Side-chain replacements in a minibinder against a bacterial helix-turn-helix regulator

The surface our binder covers is largely helical. Aromatic rings and leucines run along a stretch near the target's C-terminus, and a segment near its N-terminus adds a patch of nonpolar and charged side chains. The target is a bacterial helix-turn-helix transcriptional regulator, and the binder is an 81-residue protein that meets it mainly through its first two helices.

Target sequence: MVQLPQPALDRVFGALTDPTRRAMLARLAEDGSLSISELAKPLPMSLPAVMKHLDVLEGAGLVARQKAGRTVTCRLVGAPLEDAMAWLQRYARFWEESLDRLAAALERAP

Starting binder: SKDEEIYKEIVDNIMEVIREERKFAKEMIDERVAASGGNPDVKKGLQEIFGELSKLDIEEIKELFRKKSPKLYEMFVKKLQ

Co-folded model of the target and the binder:
């Protein structure tokens, strides 16, 4: 049990491999809740193709669908993304410190 | 000149950070790929994610150098190639 990776985390990273899915998540993070039509409108693909992306995101637990009146809306679900981000923080912390040192060096440079 | 010696030190230091970052990112990716049983989709996906993160960091560094000095910027870009 403990020797195998959590399938949920593997699905999160798999879902994040596609730039369209990353763009969809970014819009949901910025705009909160969007209808499927709103998500699909700027994308150069068919509605069934958008739905396949949403299925992957929902299967990874990153998106939840809900009914809002007559429409289906999508929202970002943060908890699985928080798990992925915690794993990535080892990398992010590396860069944060390095860029701070660089900025200080540039202030001293002619 | 004195300015060029300072710029060279700055560029050399950040290039070492970039090399260390790439090694660290590779180790993180290898860890996750091994945990997934060697899944090539996980490897490719993480390489793309870390590649995009590194690109954003590199572009930030370029902008800092460009604002400071065209010479510093040119020295850095040459080292990236």
């Amino acid at each position: 049990m403990v020797q195998l990776p959590q399938p949920a985390l593997d699905r999160v990273f798999g879902a994040l491999t596609d730039p369209t899915r990353r763009a969809m998540l970014a819009r949901l993070a910025e705009d909160g809740s969007l209808s499927i039509s709103e998500l699909a409108k700027p994308l150069p693909m068919s509605l069934p193709a958008v739905m396949k992306h949403l299925d992957v995101l929902e299967g990874a637990g990153l998106v939840a669908r809900q009914k809002a009146g007559r429409t289906v809306t999508c929202r970002l679900v943060g908890a699985p993304l928080e798990d992925a981000m915690a794993w990535l923080q080892r990398y992010a912390r590396f860069w944060e410190e390095s860029l701070d040192r660089l900025a200080a060096a540039l202030e001293r440079a002619p | 000149s004195k300015d060029e010696e300072i710029y060279k030190e700055i560029v050399d230091n950040i290039m070492e950070v970039i090399r260390e970052e790439r090694k660290f990112a590779k180790e993180m990716i290898d860890e996750r790929v091994a945990a997934s049983g060697g899944n090539p989709d996980v490897k490719k996906g993480l390489q793309e994610i870390f590649g995009e993160l590194s690109k954003l960091d590199i572009e930030e560094i370029k902008e800092l150098f460009r604002k400071k000095s065209p010479k510093l910027y040119e020295m850095f870009v040459k080292k990236l190639q």

Every structure we look at, and every change in binding, comes from computation rather than measurement. Each design is compared with the best one so far, which we call the parent.

1. We begin with Phe50Met, which is predicted to be neutral. In the binder's second helix, the phenylalanine rests against the target's Trp87, Leu88 and Tyr91, whereas methionine keeps only Tyr91. A flexible nonpolar chain seems an adequate substitute for the ring, but with no advantage, the parent stays.

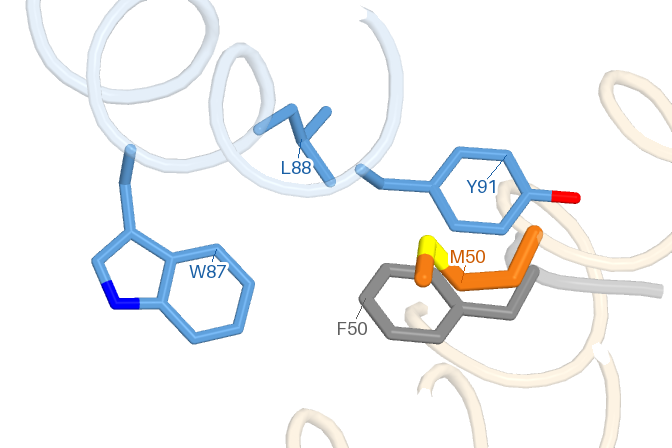
Phe50Met, with the old side chain in gray, the new one in orange, and target residues Trp87, Leu88 and Tyr91 in blue. These views use one predicted model apiece and draw its polar contacts as dashes; the text follows the consensus of the predictions, so the two can differ.

2. Val17Asn, in the first helix, leaves predicted binding about the same. Valine lies against the target's Phe94 and Ser98, while asparagine only grazes those two and Arg101. That packing apparently contributes little here, and we keep valine.

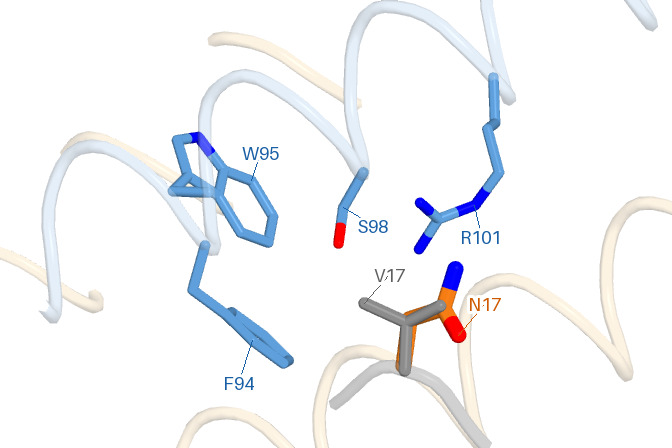
Val17Asn beside target residues Phe94, Trp95, Ser98 and Arg101.

3. Tyr7Phe is predicted to diminish binding. Early in the first helix, the tyrosine hydrogen-bonds to the backbone of the target's Pro110, and phenylalanine lacks the hydroxyl to do so. That may be the cost, but this design gives no reliable model of the complex in which to check.

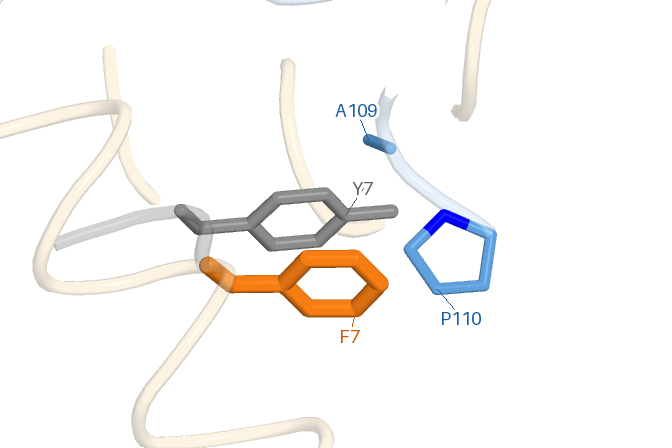
Tyr7Phe with target residues Ala109 and Pro110.

4. For Phe50Leu, the prediction is neutral. Leucine retains the target's Trp87 and Tyr91 and gives up Leu88. As with methionine, a sizeable nonpolar side chain appears to suffice, and the parent is unchanged.

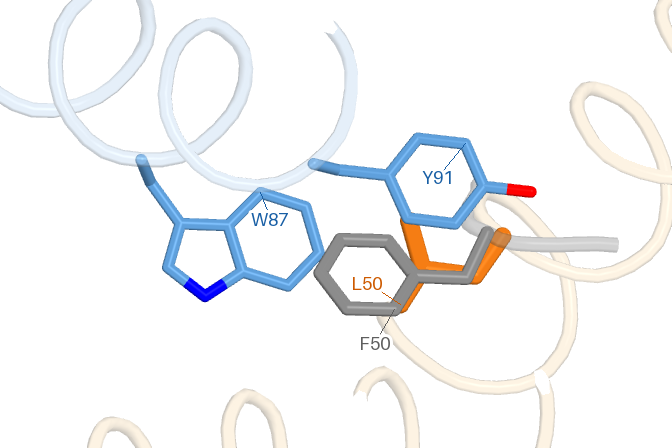
Phe50Leu near target residues Trp87 and Tyr91, with the old binder superimposed on the new pose.

5. Glu48Val is predicted to boost binding greatly. From the second helix, glutamate only brushes the target's Thr17 and Arg22, and valine is similarly light against those two and Leu16. Next door, binder Ile49 gains packing on target Phe13, although some contacts are lost farther away. Trading a charge for a compact nonpolar group may suit the edge of this hydrophobic patch, but the contacts hardly explain so large an effect. This design becomes the parent.

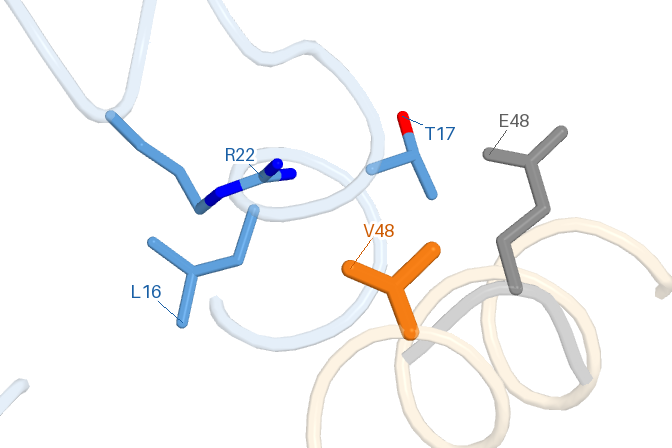
Glu48Val alongside target residues Leu16, Thr17 and Arg22.

6. Gly45Leu, one helical turn away, is predicted to be deleterious. Glycine scarcely meets the target's Phe13 and Thr17, while leucine settles against its Leu16 and Thr17. Other contacts shift too: binder Ile49 loses target Phe13, and binder Glu21 loses its hydrogen bond to target Tyr91. The added bulk may disturb how the helices sit, and glycine stays.

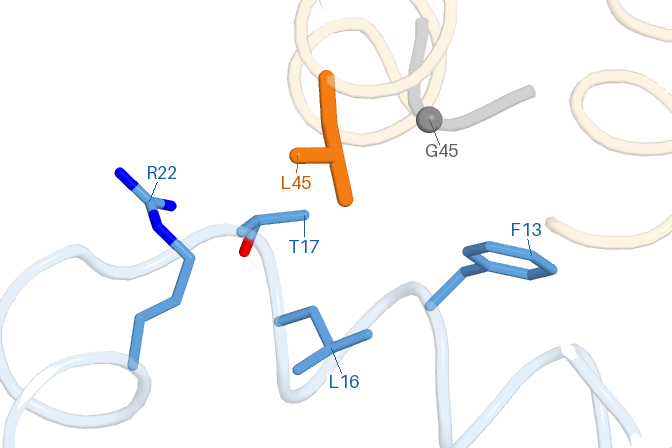
Gly45Leu among target residues Phe13, Leu16, Thr17 and Arg22.

7. With Met28Phe, predicted binding diminishes sharply. This methionine reaches from the first helix to the target's Trp87, Arg90 and Tyr91. A rigid ring may not fit where a flexible chain does, though the modelled complex is too uncertain to tell us the new contacts.

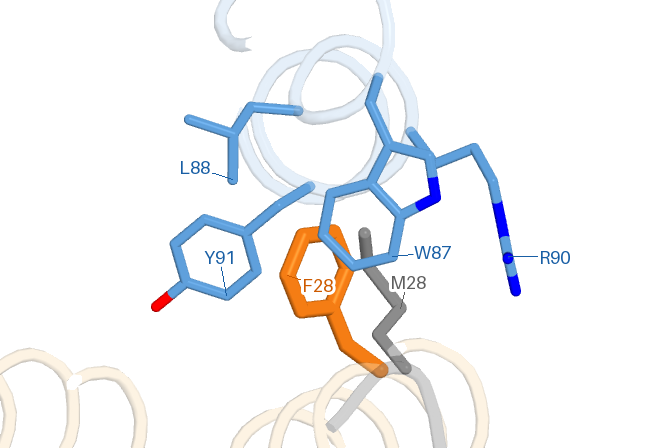
Met28Phe overlaid on the parent's pose, with target residues Trp87, Leu88, Arg90 and Tyr91.

8. Phe50Ala is predicted to be strongly deleterious. In the current parent, the ring contacts the target's Leu88 and Tyr91, and alanine can only just reach Tyr91. Since methionine and leucine are tolerated in the starting binder, we infer that this position needs nonpolar volume more than an aromatic ring.

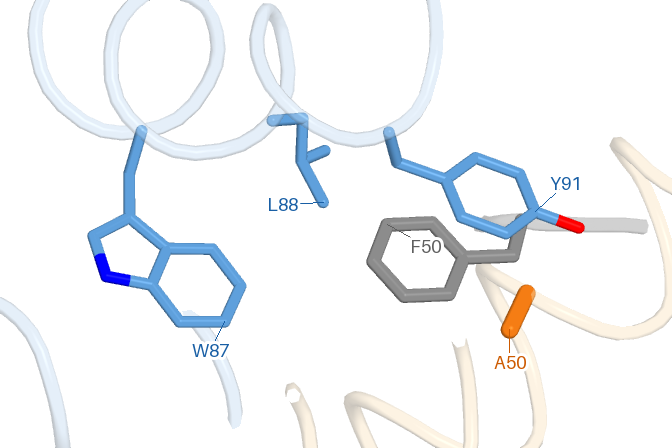
Phe50Ala facing target residues Trp87, Leu88 and Tyr91.

9. Met28Tyr is expected to diminish binding greatly. Of methionine's partners on the target, Trp87, Arg90 and Tyr91, tyrosine keeps only Trp87, and the salt bridge from binder Glu31 to target Arg90 disappears. Both aromatic replacements fare badly, which suggests that this site favors methionine's slim, adaptable shape.

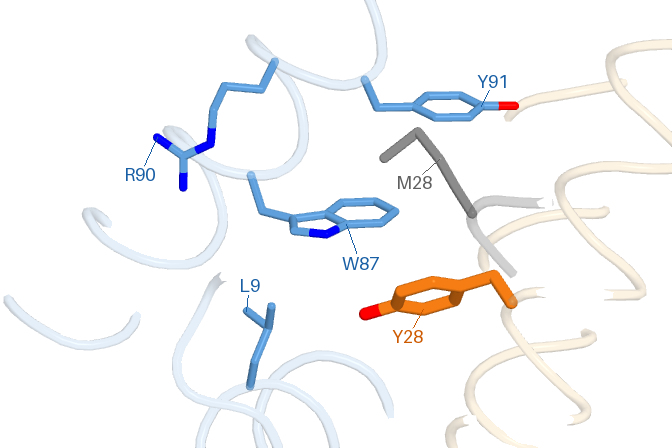
Met28Tyr with target residues Leu9, Trp87, Arg90 and Tyr91.

10. The prediction for Ser36Thr is strongly deleterious. Late in the first helix, serine makes only glancing contact with the target's Asp10, whereas threonine presses against it. An extra methyl beside a carboxylate could be unfavorable, as could a beta-branched residue in a helix, but this small contact change leaves the size of the loss unexplained.

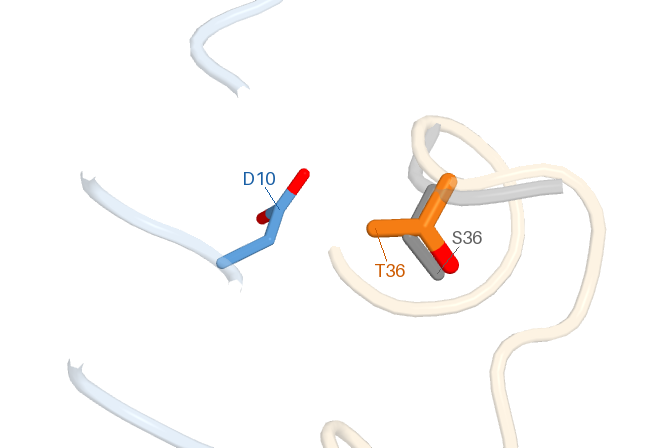
Ser36Thr next to target residue Asp10.

11. Val42Tyr brings a large drop in predicted binding. Valine, in the second helix, leans on the target's Asp10. Tyrosine keeps that contact, adds a hydrogen bond to it and reaches target Phe13, while binder Arg32 loses its own packing on Phe13. The ring may be intruding on its neighbor, so a new hydrogen bond is no guarantee of improvement.

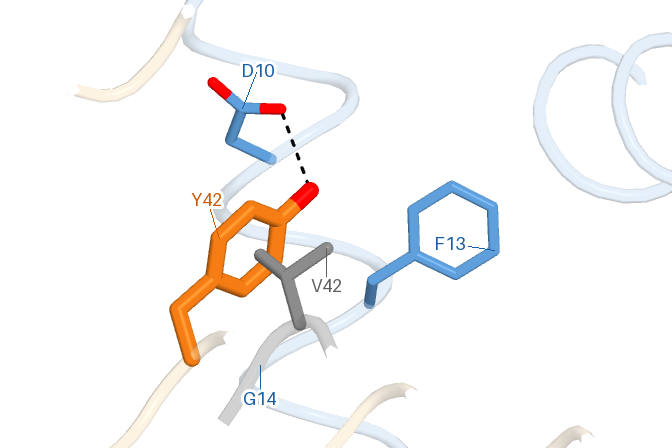
Val42Tyr near target residues Asp10, Phe13 and Gly14.

12. Val17Leu is predicted to be deleterious. In this parent, valine touches the target's Trp95 and Arg101. Leucine keeps Trp95 and swaps Arg101 for target Leu102, which binder Ile14 then no longer contacts. Given the neutral result for asparagine on the earlier parent, the trouble may be leucine's greater bulk competing with Ile14.

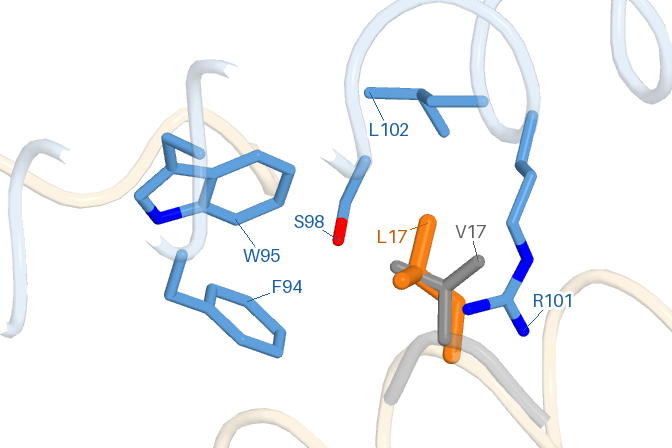
Val17Leu among target residues Phe94, Trp95, Ser98, Arg101 and Leu102.

13. Phe65Val is predicted to be beneficial. Late in the second helix, phenylalanine lies against the target's Leu106 and Ala109, while valine merely skims Leu106. Meanwhile, binder Ile10 gains target Ala109 and binder Val17 gains target Ser98, although binder Glu21 loses target Phe94. Removing the ring may let the first helix settle more favorably. We carry this replacement forward with Glu48Val as the new parent.

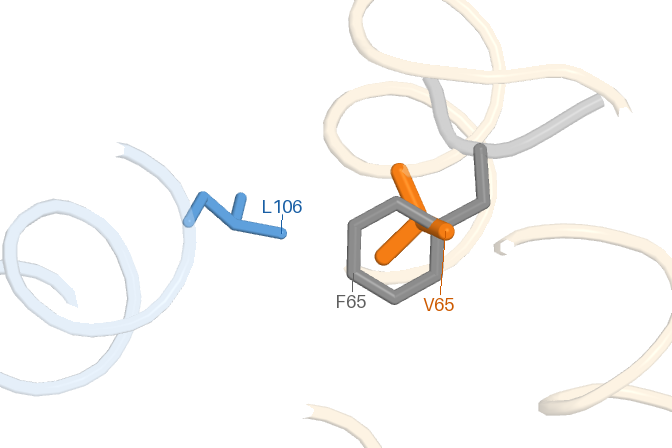
Phe65Val beside target residue Leu106, with the old binder superimposed on the new pose.

14. Asp57Phe diminishes predicted binding. From the middle of the second helix, aspartate hydrogen-bonds to the target's Tyr91 and Trp95 and also packs against Trp95. Phenylalanine covers the target's Trp95, Ser98 and Leu99 but can make neither bond. Those two target rings carry polar groups, and satisfying them seems worth more than extra nonpolar contact, so aspartate stays.

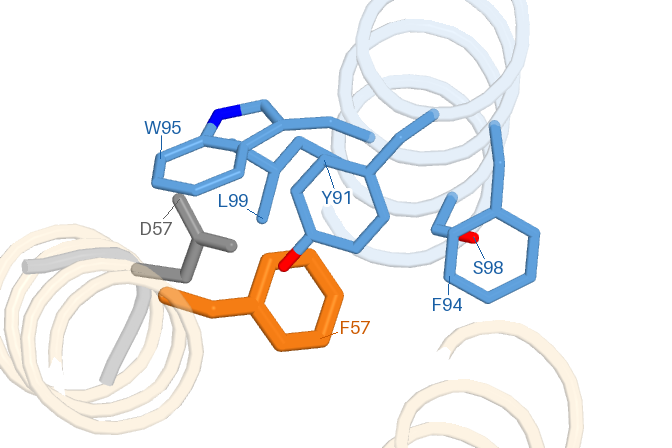
Asp57Phe with target residues Tyr91, Phe94, Trp95, Ser98 and Leu99.

15. Ser36Tyr is predicted to be highly deleterious. Where serine grazes the target's Asp10, tyrosine brushes its Leu4, Gln6 and Asp10 without packing firmly on any. Together with threonine, this suggests a preference for a small residue, though the contacts show no clear cause.

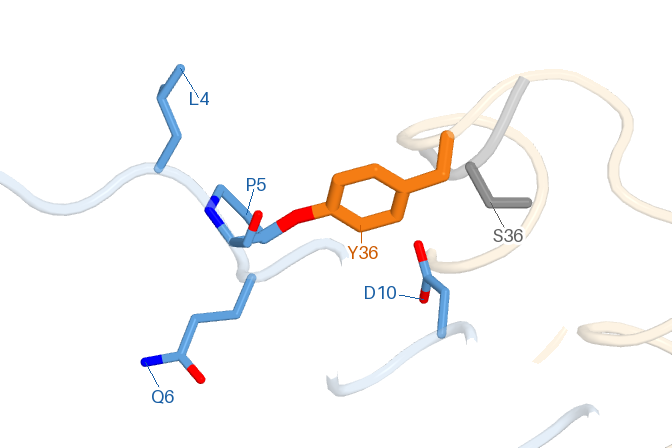
Ser36Tyr alongside target residues Leu4, Pro5, Gln6 and Asp10.

16. Leu72Met, in the third helix, comes out neutral in the prediction. Leucine is at the edge of contact with the target's Leu106 and Ala109, and methionine packs against Leu106, while binder Val17 loses target Ser98. The exchange brings no evident gain, and we keep the parent.

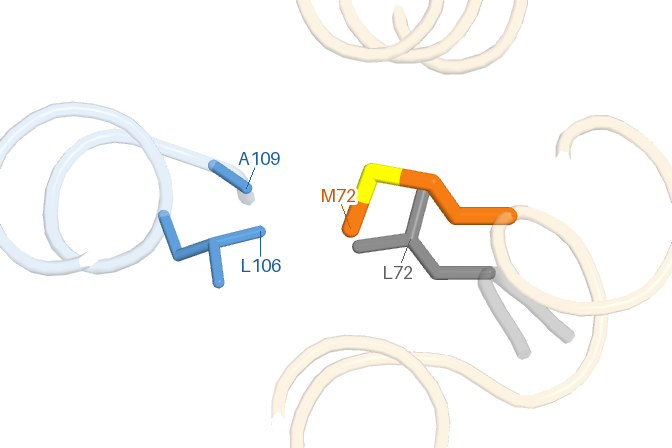
Leu72Met near target residues Leu106 and Ala109.

The best design overall is Glu48Val + Phe65Val. It is predicted to bind far better than the starting binder, and its interface is modelled with confidence.

Final binder: SKDEEIYKEIVDNIMEVIREERKFAKEMIDERVAASGGNPDVKKGLQVIFGELSKLDIEEIKELVRKKSPKLYEMFVKKLQ

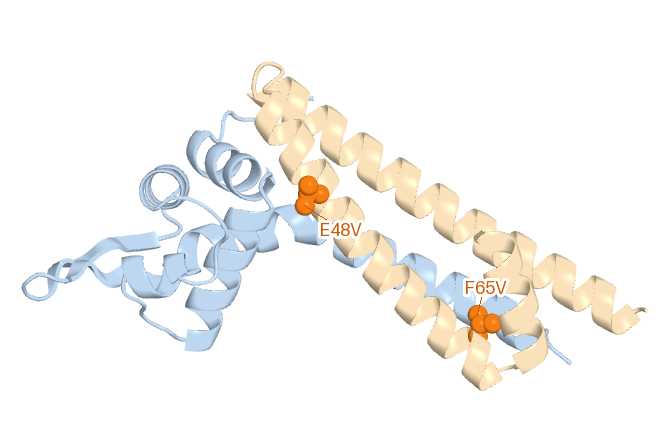
The whole final complex, with the target in pale blue, the binder in pale orange, and the Glu48Val and Phe65Val side chains as orange spheres.

So what does this target want? The predictions favor a nonpolar core over its Phe13, Trp87, Leu88 and Tyr91, supplied by binder Phe24, Met28, Leu46, Ile49, Phe50 and Leu53. Position 28 does best with flexible methionine, while position 50 accepts phenylalanine, leucine or methionine. Toward the target's C-terminus, binder Ile14 and Ile61 cover its Leu102, and tyrosine is preferred to phenylalanine at binder position 7, beside target Pro110.

Around that core, the models favor matched polar partners, notably binder Asp57 bonding to target Tyr91 and Trp95. The final model also has a hydrogen bond from binder Glu21 to target Tyr91, and salt bridges from binder Glu9, Glu20, Glu31 and Arg32 to target Arg108, Arg101, Arg90 and Asp10, respectively, though no replacement tests these.

Finally, the predictions favor compact side chains at several binder positions: valine at 42, 48 and 65, serine at 36 and glycine at 45. They argue against rings at 28 and 57, alanine at 50, and added bulk at 17, 36, 42 or 45, even when the larger side chain touches more of the target.